Designing an antibody against a PIN family toxin

A protein surface that mixes exposed backbone, hydrophobic side chains and charges of both signs poses a hard chemical problem. A binder must cover the greasy parts while replacing the hydrogen bonds that the polar parts make with water. Our target, a putative bacterial PIN family toxin from a toxin-antitoxin system, offers such a surface, and our binder is an antibody Fv.

Target sequence: MRVVFDTGTVVSALLFTHGQLAWLRTHWASGDCTPLLSAATAAELTRVLAYPKFKLSADEQHELLGDYLPFAEIVARPRRCPVICRDPADQPFLDLAHSSGATVLVSGDADLSSLAGQTAFDIESPAAYRQRVLGR

Starting antibody: VH: EVQLVQSGAEVKKPGASVKVSCKASGYTFTDYTMHWVRQAPGQGLEWIGYIYPSDGFTTYRRKFQGRVTMTADTSTSTVYMELSSLRSEDTAVYYCARVVQVLVRVYIDYWGQGTLVTVSS VL: DVQVTQSPSSLSASVGDRVTITCRSSQSRKGILASKLLSWYLHKPGKAPQLLIYEASKRASGVPDRFSGSGSGTDFTLTISSLQPEDFATYYCQQYGYGSSTFGQGTKVEIK

In silico complex, binder last:
């Protein structure tokens, strides 16, 4: 299954050891899904992990990235999705999901979730994705 | 003040089930995971699993998968752990425990008083 | 699953002695974040366990400064600098994984 995860979802899975999204680490590593990245979304992930509020050293940031990046497929130069997000910072996730032929975009962001049903791919909240994949 | 109050001791026969309750007070129940840990006589602490009360998400140690069920009732701030197909080696004190999670770091900060479950024929 | 081995499994000591307990983790991912996932507990019969140390080296609130933790990676140490009568108990380390947790088998500290 080919999946785009928004930055907030990935950061939550990486940072909260026993959080609601920690199961995603096993999901990525098992090959049950192929997470998708573009240069733009990878750069955003790297930048967000460097936020001072997370109090992570550069080595700690690299360790967390090492738990995700090796399992991801990189999509070069995604084409623009015909569906436009109101928040231009979120557009790269739509473009990535569109260009890669992703099955689903997983996001808790209201600007992205409001576009459900308007795209060729599904848009699900992290909780809905978990319920569909794990049954709980 | 944070308190975790567990149900009383239980005596069960092999093959039965037991359901232990843990009532939480003094904090926002849905903001923390609740873990279950047991200690059999003469043995160390053994982690069983956890529940996230806000949506009922659970994770169980593999050895307990298929025999344990954890549930939460947010209206009473109570977590339940049910263990089925009991054997004598399930005789233990069962603890509920609140886990603090601040980013990556995780630890237990409050424990219930423990519930003795005795499995004997 | 993470495996956690404590050493020794028991020891005898007198009041005033320095006590050292070690904990070795087999965590599948060895890294610098492992210390943020390592904690120590004290347990006396008939009582609930009590947190002593979190993040390998940070004392929990109300824990006397004779308790200290150190270590990183896979090797961690709890030290009691001068043993007191209330310190005769069993000590456990706990290593968290992602969506998992393992206690060491325990170290019983007994009066000599």
């Amino acid at each position: 299954m080919r999946v785009v995860f928004d930055t907030g979802t990935v950061v939550s899975a990486l940072l909260f050891t026993h959080g609601q999204l920690a199961w995603l680490r096993t999901h990525w590593a098992s090959g049950d899904c192929t997470p998708l990245l573009s240069a733009a979304t990878a750069a955003e992930l790297t930048r967000v992990l460097a936020y001072p509020k997370f109090k992570l050293s550069a080595d700690e940031q690299h360790e967390l990235l090492g738990d995700y990046l090796p399992f991801a497929e990189i999509v070069a130069r995604p084409r623009r999705c015909p569906v436009i997000c109101r928040d231009p910072a979120d557009q790269p996730f739509l473009d990535l999901a569109h260009s890669s032929g992703a099955t689903v975009l997983v996001s808790g962001d209201a600007d992205l979730s409001s576009l459900a049903g308007q795209t060729a791919f599904d848009i699900e909240s992290p909780a809905a994705y978990r319920q569909r994949v794990l049954g709980r | 003040e944070v308190q975790l109050v567990q149900s009383g001791a239980e005596v069960k026969k092999p093959g039965a089930s037991v359901k232990v309750s843990c009532k939480a007070s003094g904090y926002t129940f849905t903001d923390y995971t609740m873990h279950w840990v047991r200690q059999a006589p003469g043995q160390g602490l053994e982690w069983i699993g956890y529940i996230y009360p806000s949506d009922g998400f659970t994770t169980y140690r593999r050895k307990f998968q298929g025999r344990v069920t954890m549930t939460a009732d947010t209206s009473t701030s109570t977590v339940y752990m049910e263990l089925s197909s009991l054997r004598s080696e399930d005789t233990a004190v069962y603890y509920c425990a609140r886990v603090v999670q601040v980013l990556v770091r995780v630890y237990i900060d409050y424990w219930g008083q423990g519930t003795l479950v005795t499995v004997s024929s | 699953d993470v495996q956690v081995t404590q050493s020794p499994s028991s020891l005898s000591a007198s009041v005033g002695d320095r006590v050292t307990i070690t904990c070795r983790s087999s965590q599948s991912r060895k890294g610098i974040l492992a210390s943020k996932l390592l904690s120590w507990y004290l347990h006396k019969p008939g009582k609930a366990p009590q947190l002593l140390i979190y993040e390998a080296s940070k004392r929990a609130s109300g824990v006397p400064d004779r308790f200290s933790g150190s270590g990183s990676g896979t090797d961690f140490t709890l030290t009691i600098s001068s043993l007191q009568p209330e310190d005769f108990a069993t000590y456990y380390c706990q290593q968290y994984g992602y969506g998992s947790s393992t206690f060491g088998q325990g170290t019983k500290v007994e009066i000599k």

Every structure and outcome here is a computed prediction, with no laboratory measurement behind it. Residues are numbered sequentially along each chain, without an antibody numbering scheme. Each design is made from and compared with the baseline, the best design so far.

1. The model suggests that heavy-chain Y50L and F57Y leave affinity for the target lower than before. In the baseline, Tyr50 rests against target His18, and Phe57 lies against target Trp23, Arg130 and Arg136. Leucine removes one aromatic ring and tyrosine adds a hydroxyl to the other. The variant has no reliable predicted placement, so we cannot tell which matters. The baseline stands.

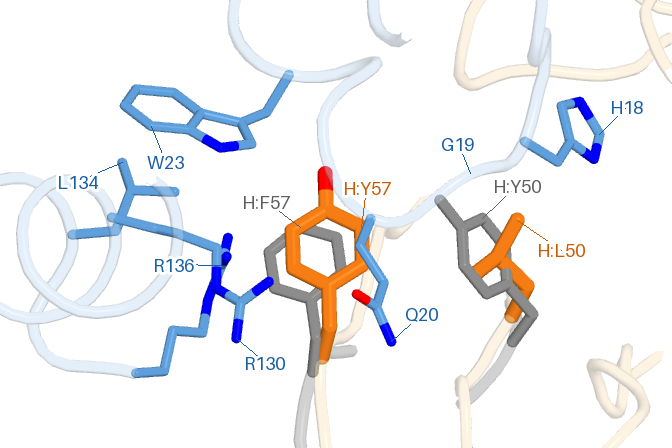
Heavy-chain F57Y and Y50L near target His18, Trp23, Arg130 and Arg136, with old side chains gray, new ones orange and target residues blue. Only one of the repeated predictions is pictured each time, with dashes for its possible hydrogen bonds; only those that persist from model to model count as bonds in the text.

2. If heavy-chain L103N and V104Y are made, predicted binding is better. Asn103 keeps leucine's contact with target Phe54 but gives up Phe16. Tyr104 retains the packing and backbone hydrogen bond with target Leu15, trades a hydrogen bond to Thr17 for packing, and reaches Leu64. Heavy-chain Gln101 gains hydrogen bonds to target Leu15 and Thr17, while heavy-chain Asp55 loses its bond to target Gln20. Wider hydrophobic coverage may contribute, though neither mutation is tested alone. Both enter the baseline.

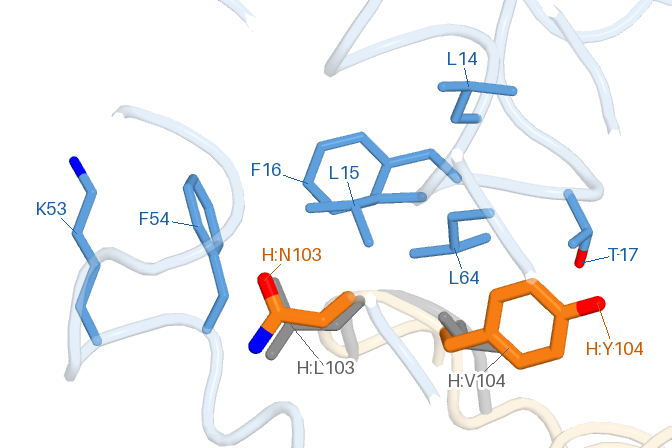
Heavy-chain V104Y and L103N with target Leu15, Phe16, Thr17, Phe54 and Leu64.

3. After heavy-chain Q101L and light-chain L37S, the modelled interface is far less stable. Gln101 hydrogen-bonds to the target backbone at Leu15, Thr17 and His18, whereas Leu37 only grazes Thr17. A leucine side chain cannot form those bonds, a plausible cause, but no dependable complex emerges to confirm it. Neither mutation is kept.

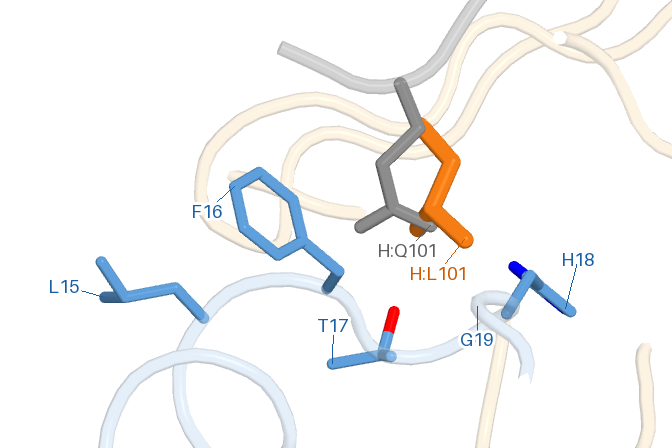
Heavy-chain Q101L beside target Leu15 through Gly19.

4. Combining heavy-chain D55L with light-chain R29N and L33I is predicted to hurt binding badly. Asp55 forms a salt bridge with target Arg130, Arg29 sits near the like-charged target Arg25, and Leu33 lies against target Glu60, Glu63 and Leu64. Losing the bridge or rebranching the leucine could outweigh any relief of repulsion, although the new arrangement is uncertain. We keep the baseline.

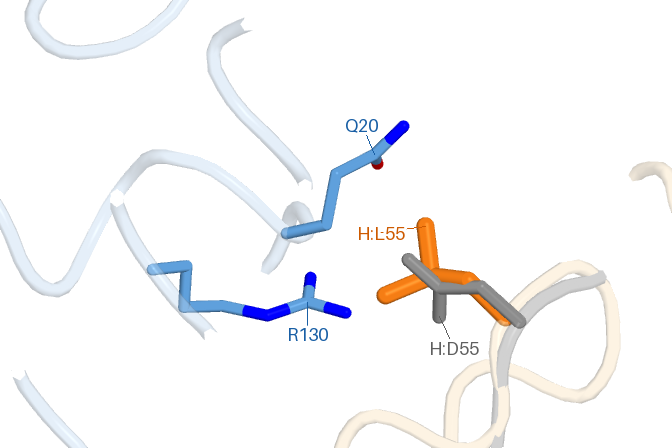
Heavy-chain D55L laid onto the baseline's pose, with target Gln20 and Arg130.

5. The expected effect of heavy-chain Y52Q, Q101E and N103G is much weaker binding. Before mutation, Tyr52 touches target Gln20, Gln101 bonds to the target backbone around Thr17, and Asn103 meets target Phe54. The set removes a ring, adds a charge and makes a loop more flexible. Without a trustworthy structure or single mutations, these effects cannot be separated. All three are dropped.

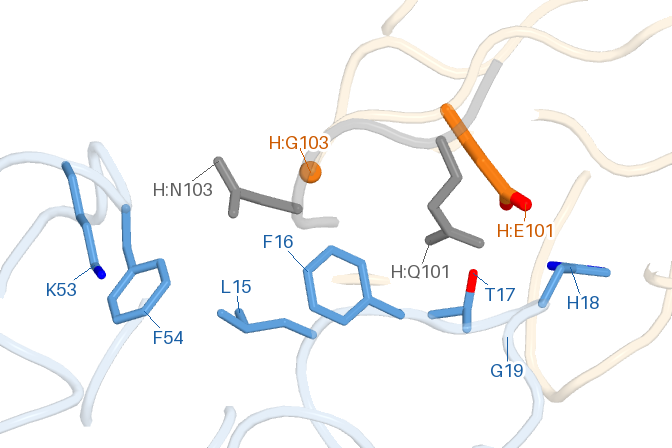
Heavy-chain Q101E and N103G laid onto the baseline's pose, with target Thr17, His18 and Phe54.

6. The model suggests that light-chain S100L leaves affinity far lower. Ser100 hydrogen-bonds to target His18 through its backbone, which leucine could also do in principle. The variant cannot be placed with confidence, and the known contact does not explain the loss. Serine stays.

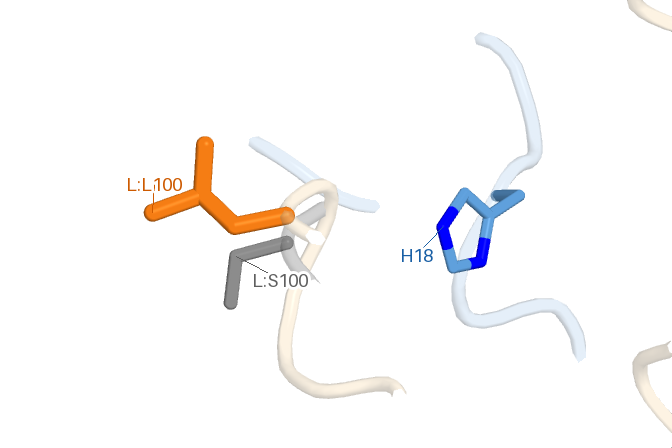
Light-chain S100L beside target His18.

7. If light-chain S100D is made, binding is predicted to be comparable. Aspartate preserves the backbone hydrogen bond to target His18, although heavy-chain Gln101 loses its packing against target Thr17. This position seems to accept a small polar residue more readily than leucine. With no clear gain, the baseline is unchanged.

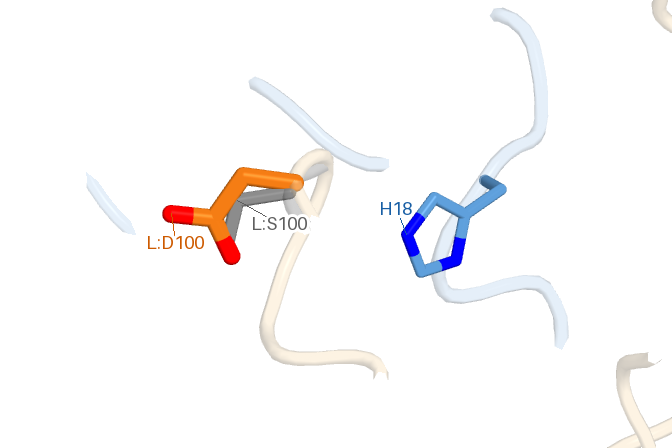
Light-chain S100D beside target His18.

8. After heavy-chain Y50H with light-chain I32Q and S100L, the computed interface is less stable. His50 still touches target His18, and Leu100 keeps the backbone bond to it, so leucine does not necessarily break that bond. Gln32 adds a hydrogen bond to target Asp59 but loses isoleucine's contacts with Glu60 and Glu63. Heavy-chain Phe57 exchanges target Gln20 for Leu134, and heavy-chain Gln101 loses bonds to the target backbone at Leu15 and Thr17. The losses may outweigh the gains. Nothing is carried forward.

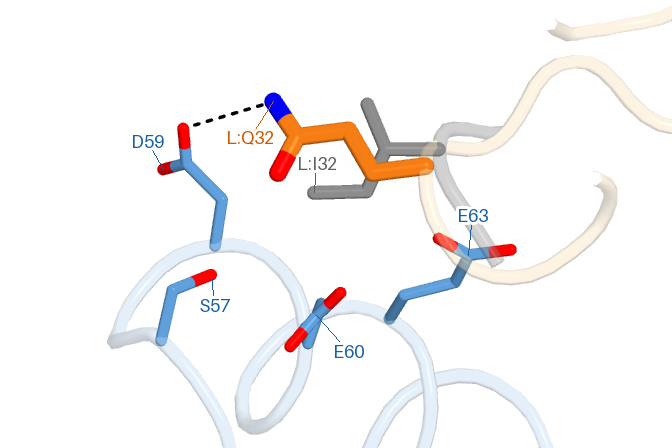
Light-chain I32Q with target Asp59, Glu60 and Glu63.

9. The light-chain Y98I mutation is predicted to help binding. Tyrosine lies against target Thr17 and Arg25 and hydrogen-bonds to Arg25. Isoleucine keeps both packing contacts without that bond, while heavy-chain Gln101 stops packing against Thr17. The hydrogen bond thus appears dispensable. A compact hydrophobic side chain may fit better, but the contacts alone do not explain the gain. Ile98 joins the baseline.

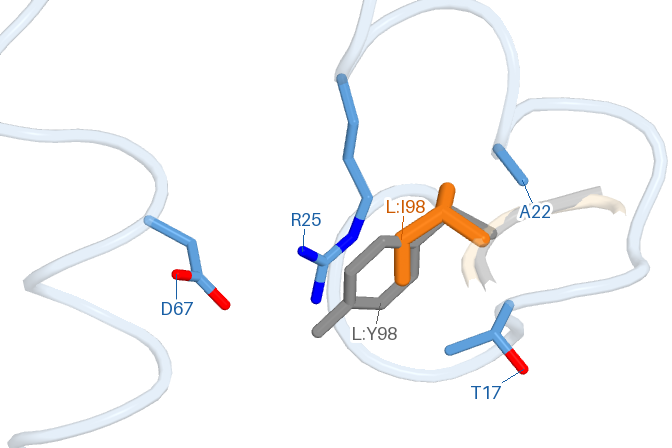
Light-chain Y98I with target Thr17, Ala22, Arg25 and Asp67.

10. The expected effect of heavy-chain T58E with light-chain I32N and I98L is much weaker binding. Thr58 only brushes target Arg136. Ile32 rests on target Asp59 and Glu60 and makes a backbone bond to Glu63, while Ile98 covers target Thr17 and Arg25. Replacing the isoleucines may disturb this packing, but there is no reliable new structure to inspect. The baseline holds.

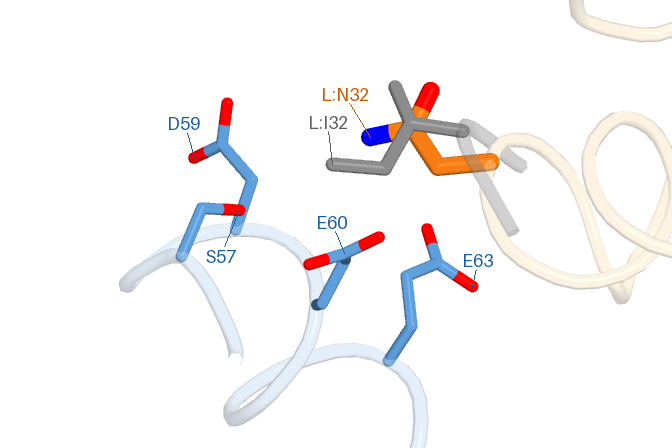
Light-chain I32N with target Asp59, Glu60 and Glu63.

11. The model suggests that heavy-chain S54Y leaves affinity lower. Serine makes marginal contact with target Gln20, and tyrosine finds no consistent partner on the target. The larger side chain apparently adds bulk without useful contact, and we retain serine.

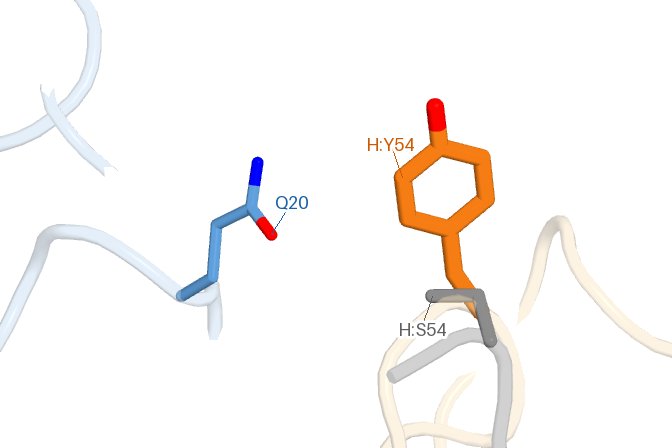
Heavy-chain S54Y with target Gln20.

12. If light-chain L37Y is made, predicted binding is much poorer. Tyrosine packs against target Thr17, which leucine scarcely reaches. Meanwhile heavy-chain Tyr104 exchanges Thr17 for target Leu56, and heavy-chain Arg105 comes near target Lys55, another positive charge. The ring may gain its own contact at its neighbours' expense. It is not kept.

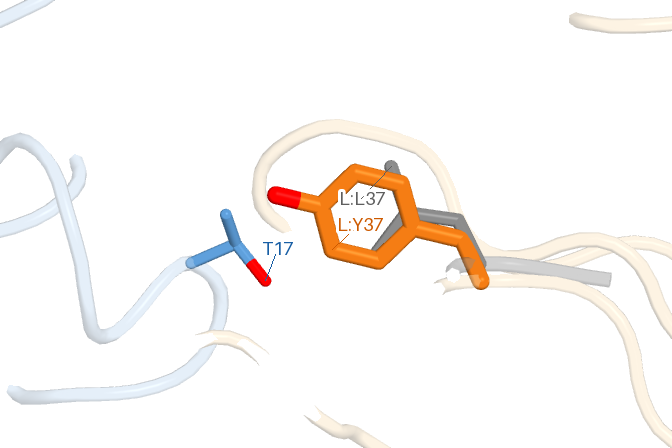
Light-chain L37Y with target Thr17.

13. After heavy-chain Y104G with light-chain R29K and I32N, the modelled interface is far less stable. Glycine removes the side chain covering target Leu15, Thr17 and Leu64. Arg29, still near target Arg25, forms a salt bridge with Asp67 in this baseline, and lysine has less reach. Asparagine replaces the isoleucine lying against target Asp59 and Glu60. Any of these could matter, and the variant's placement is unresolved. The baseline remains.

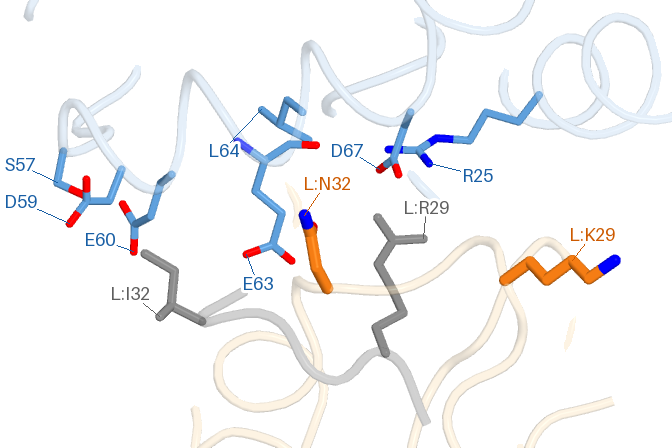
Light-chain I32N and R29K laid onto the baseline's pose, with target Arg25, Asp59, Glu60, Glu63 and Asp67.

14. Pairing heavy-chain S54I and D55F is predicted to hurt binding severely. Ser54 hardly meets target Gln20, but Asp55 pairs with target Arg130. No convincing complex results. As in design 4, a hydrophobic residue replaces the aspartate, which points to the salt bridge without isolating it. Both mutations are dropped.

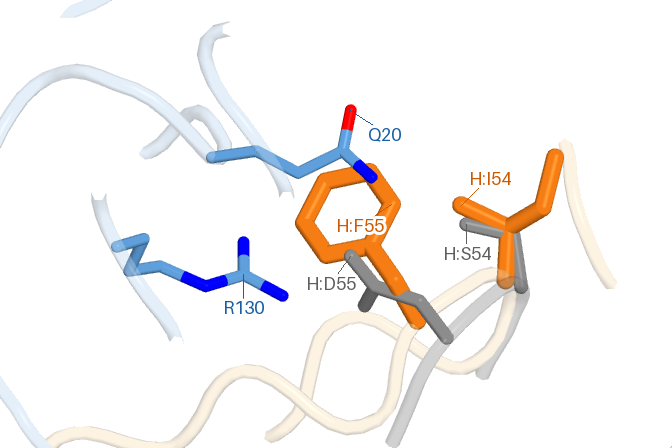
Heavy-chain D55F and S54I laid onto the baseline's pose, with target Gln20 and Arg130.

15. The expected effect of heavy-chain Q101E and Y104V with light-chain L37R is stronger binding. Glu101 keeps glutamine's contacts with target Phe16 and His18, and adds packing against Thr17 and hydrogen bonds to its backbone and side chain. Val104 retains target Leu15 and Leu64 and exchanges Thr17 for Leu56. Heavy-chain Arg105 gains bonds to the target backbone at Phe54 and Lys55. Arg37 sits near the like-charged target Arg25, while light-chain Arg29 no longer does. The added hydrogen bonds may explain the gain, but Q101E also appears in design 5, so the credit belongs to the combination. All three are carried forward.

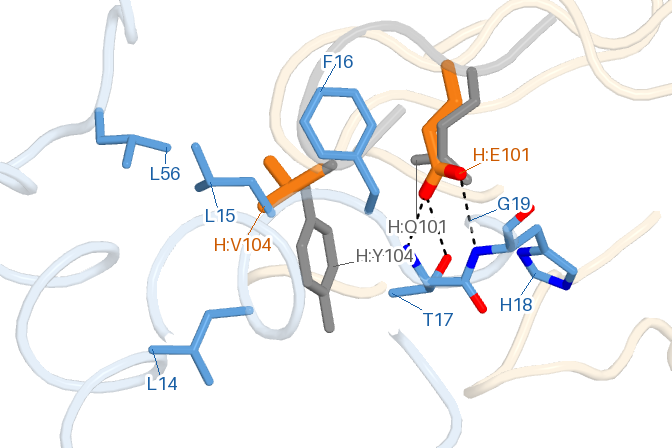
Heavy-chain Q101E and Y104V with target Leu15, Phe16, Thr17, His18 and Leu56.

Design 15 is the best overall, with a confidently modelled interface and far better predicted binding than the start. It carries heavy-chain Q101E and L103N and light-chain L37R and Y98I. Heavy-chain position 104 is back to valine.

Final antibody: VH: EVQLVQSGAEVKKPGASVKVSCKASGYTFTDYTMHWVRQAPGQGLEWIGYIYPSDGFTTYRRKFQGRVTMTADTSTSTVYMELSSLRSEDTAVYYCARVVEVNVRVYIDYWGQGTLVTVSS VL: DVQVTQSPSSLSASVGDRVTITCRSSQSRKGILASKRLSWYLHKPGKAPQLLIYEASKRASGVPDRFSGSGSGTDFTLTISSLQPEDFATYYCQQYGIGSSTFGQGTKVEIK

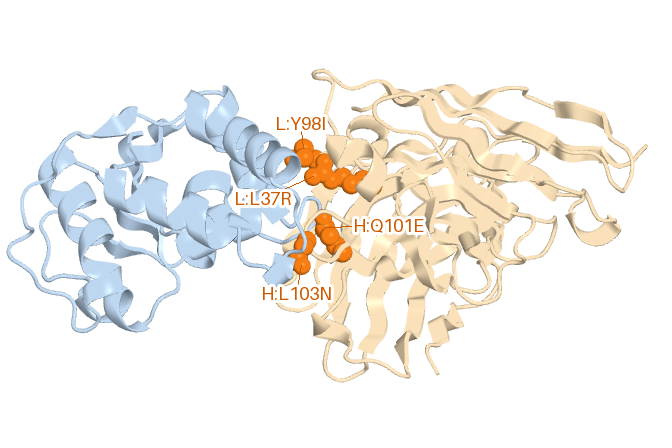
The final complex, with the target pale blue, the antibody pale orange and side chains that differ from the start as orange spheres.

What does this target want? At its Leu15 to Gly19 segment, the predictions favor a hydrogen-bonding side chain at heavy-chain 101 and a hydrophobic one at heavy-chain 104 that reaches target Leu15 and Leu64. They also favor isoleucine over tyrosine at light-chain 98 and a small polar residue at light-chain 100. Around this centre, the favored designs keep heavy-chain aromatics at 50, 52 and 57, heavy-chain Asp55 opposite target Arg130, and light-chain Ile32 and Leu33 against the acidic helix, where light-chain Arg29 and Lys36 pair with target Asp67 and Glu60. Much of this rests on contacts and grouped mutations. The clearest things to avoid, each predicted to weaken binding alone, are leucine at light-chain 100 and tyrosine at light-chain 37 or heavy-chain 54.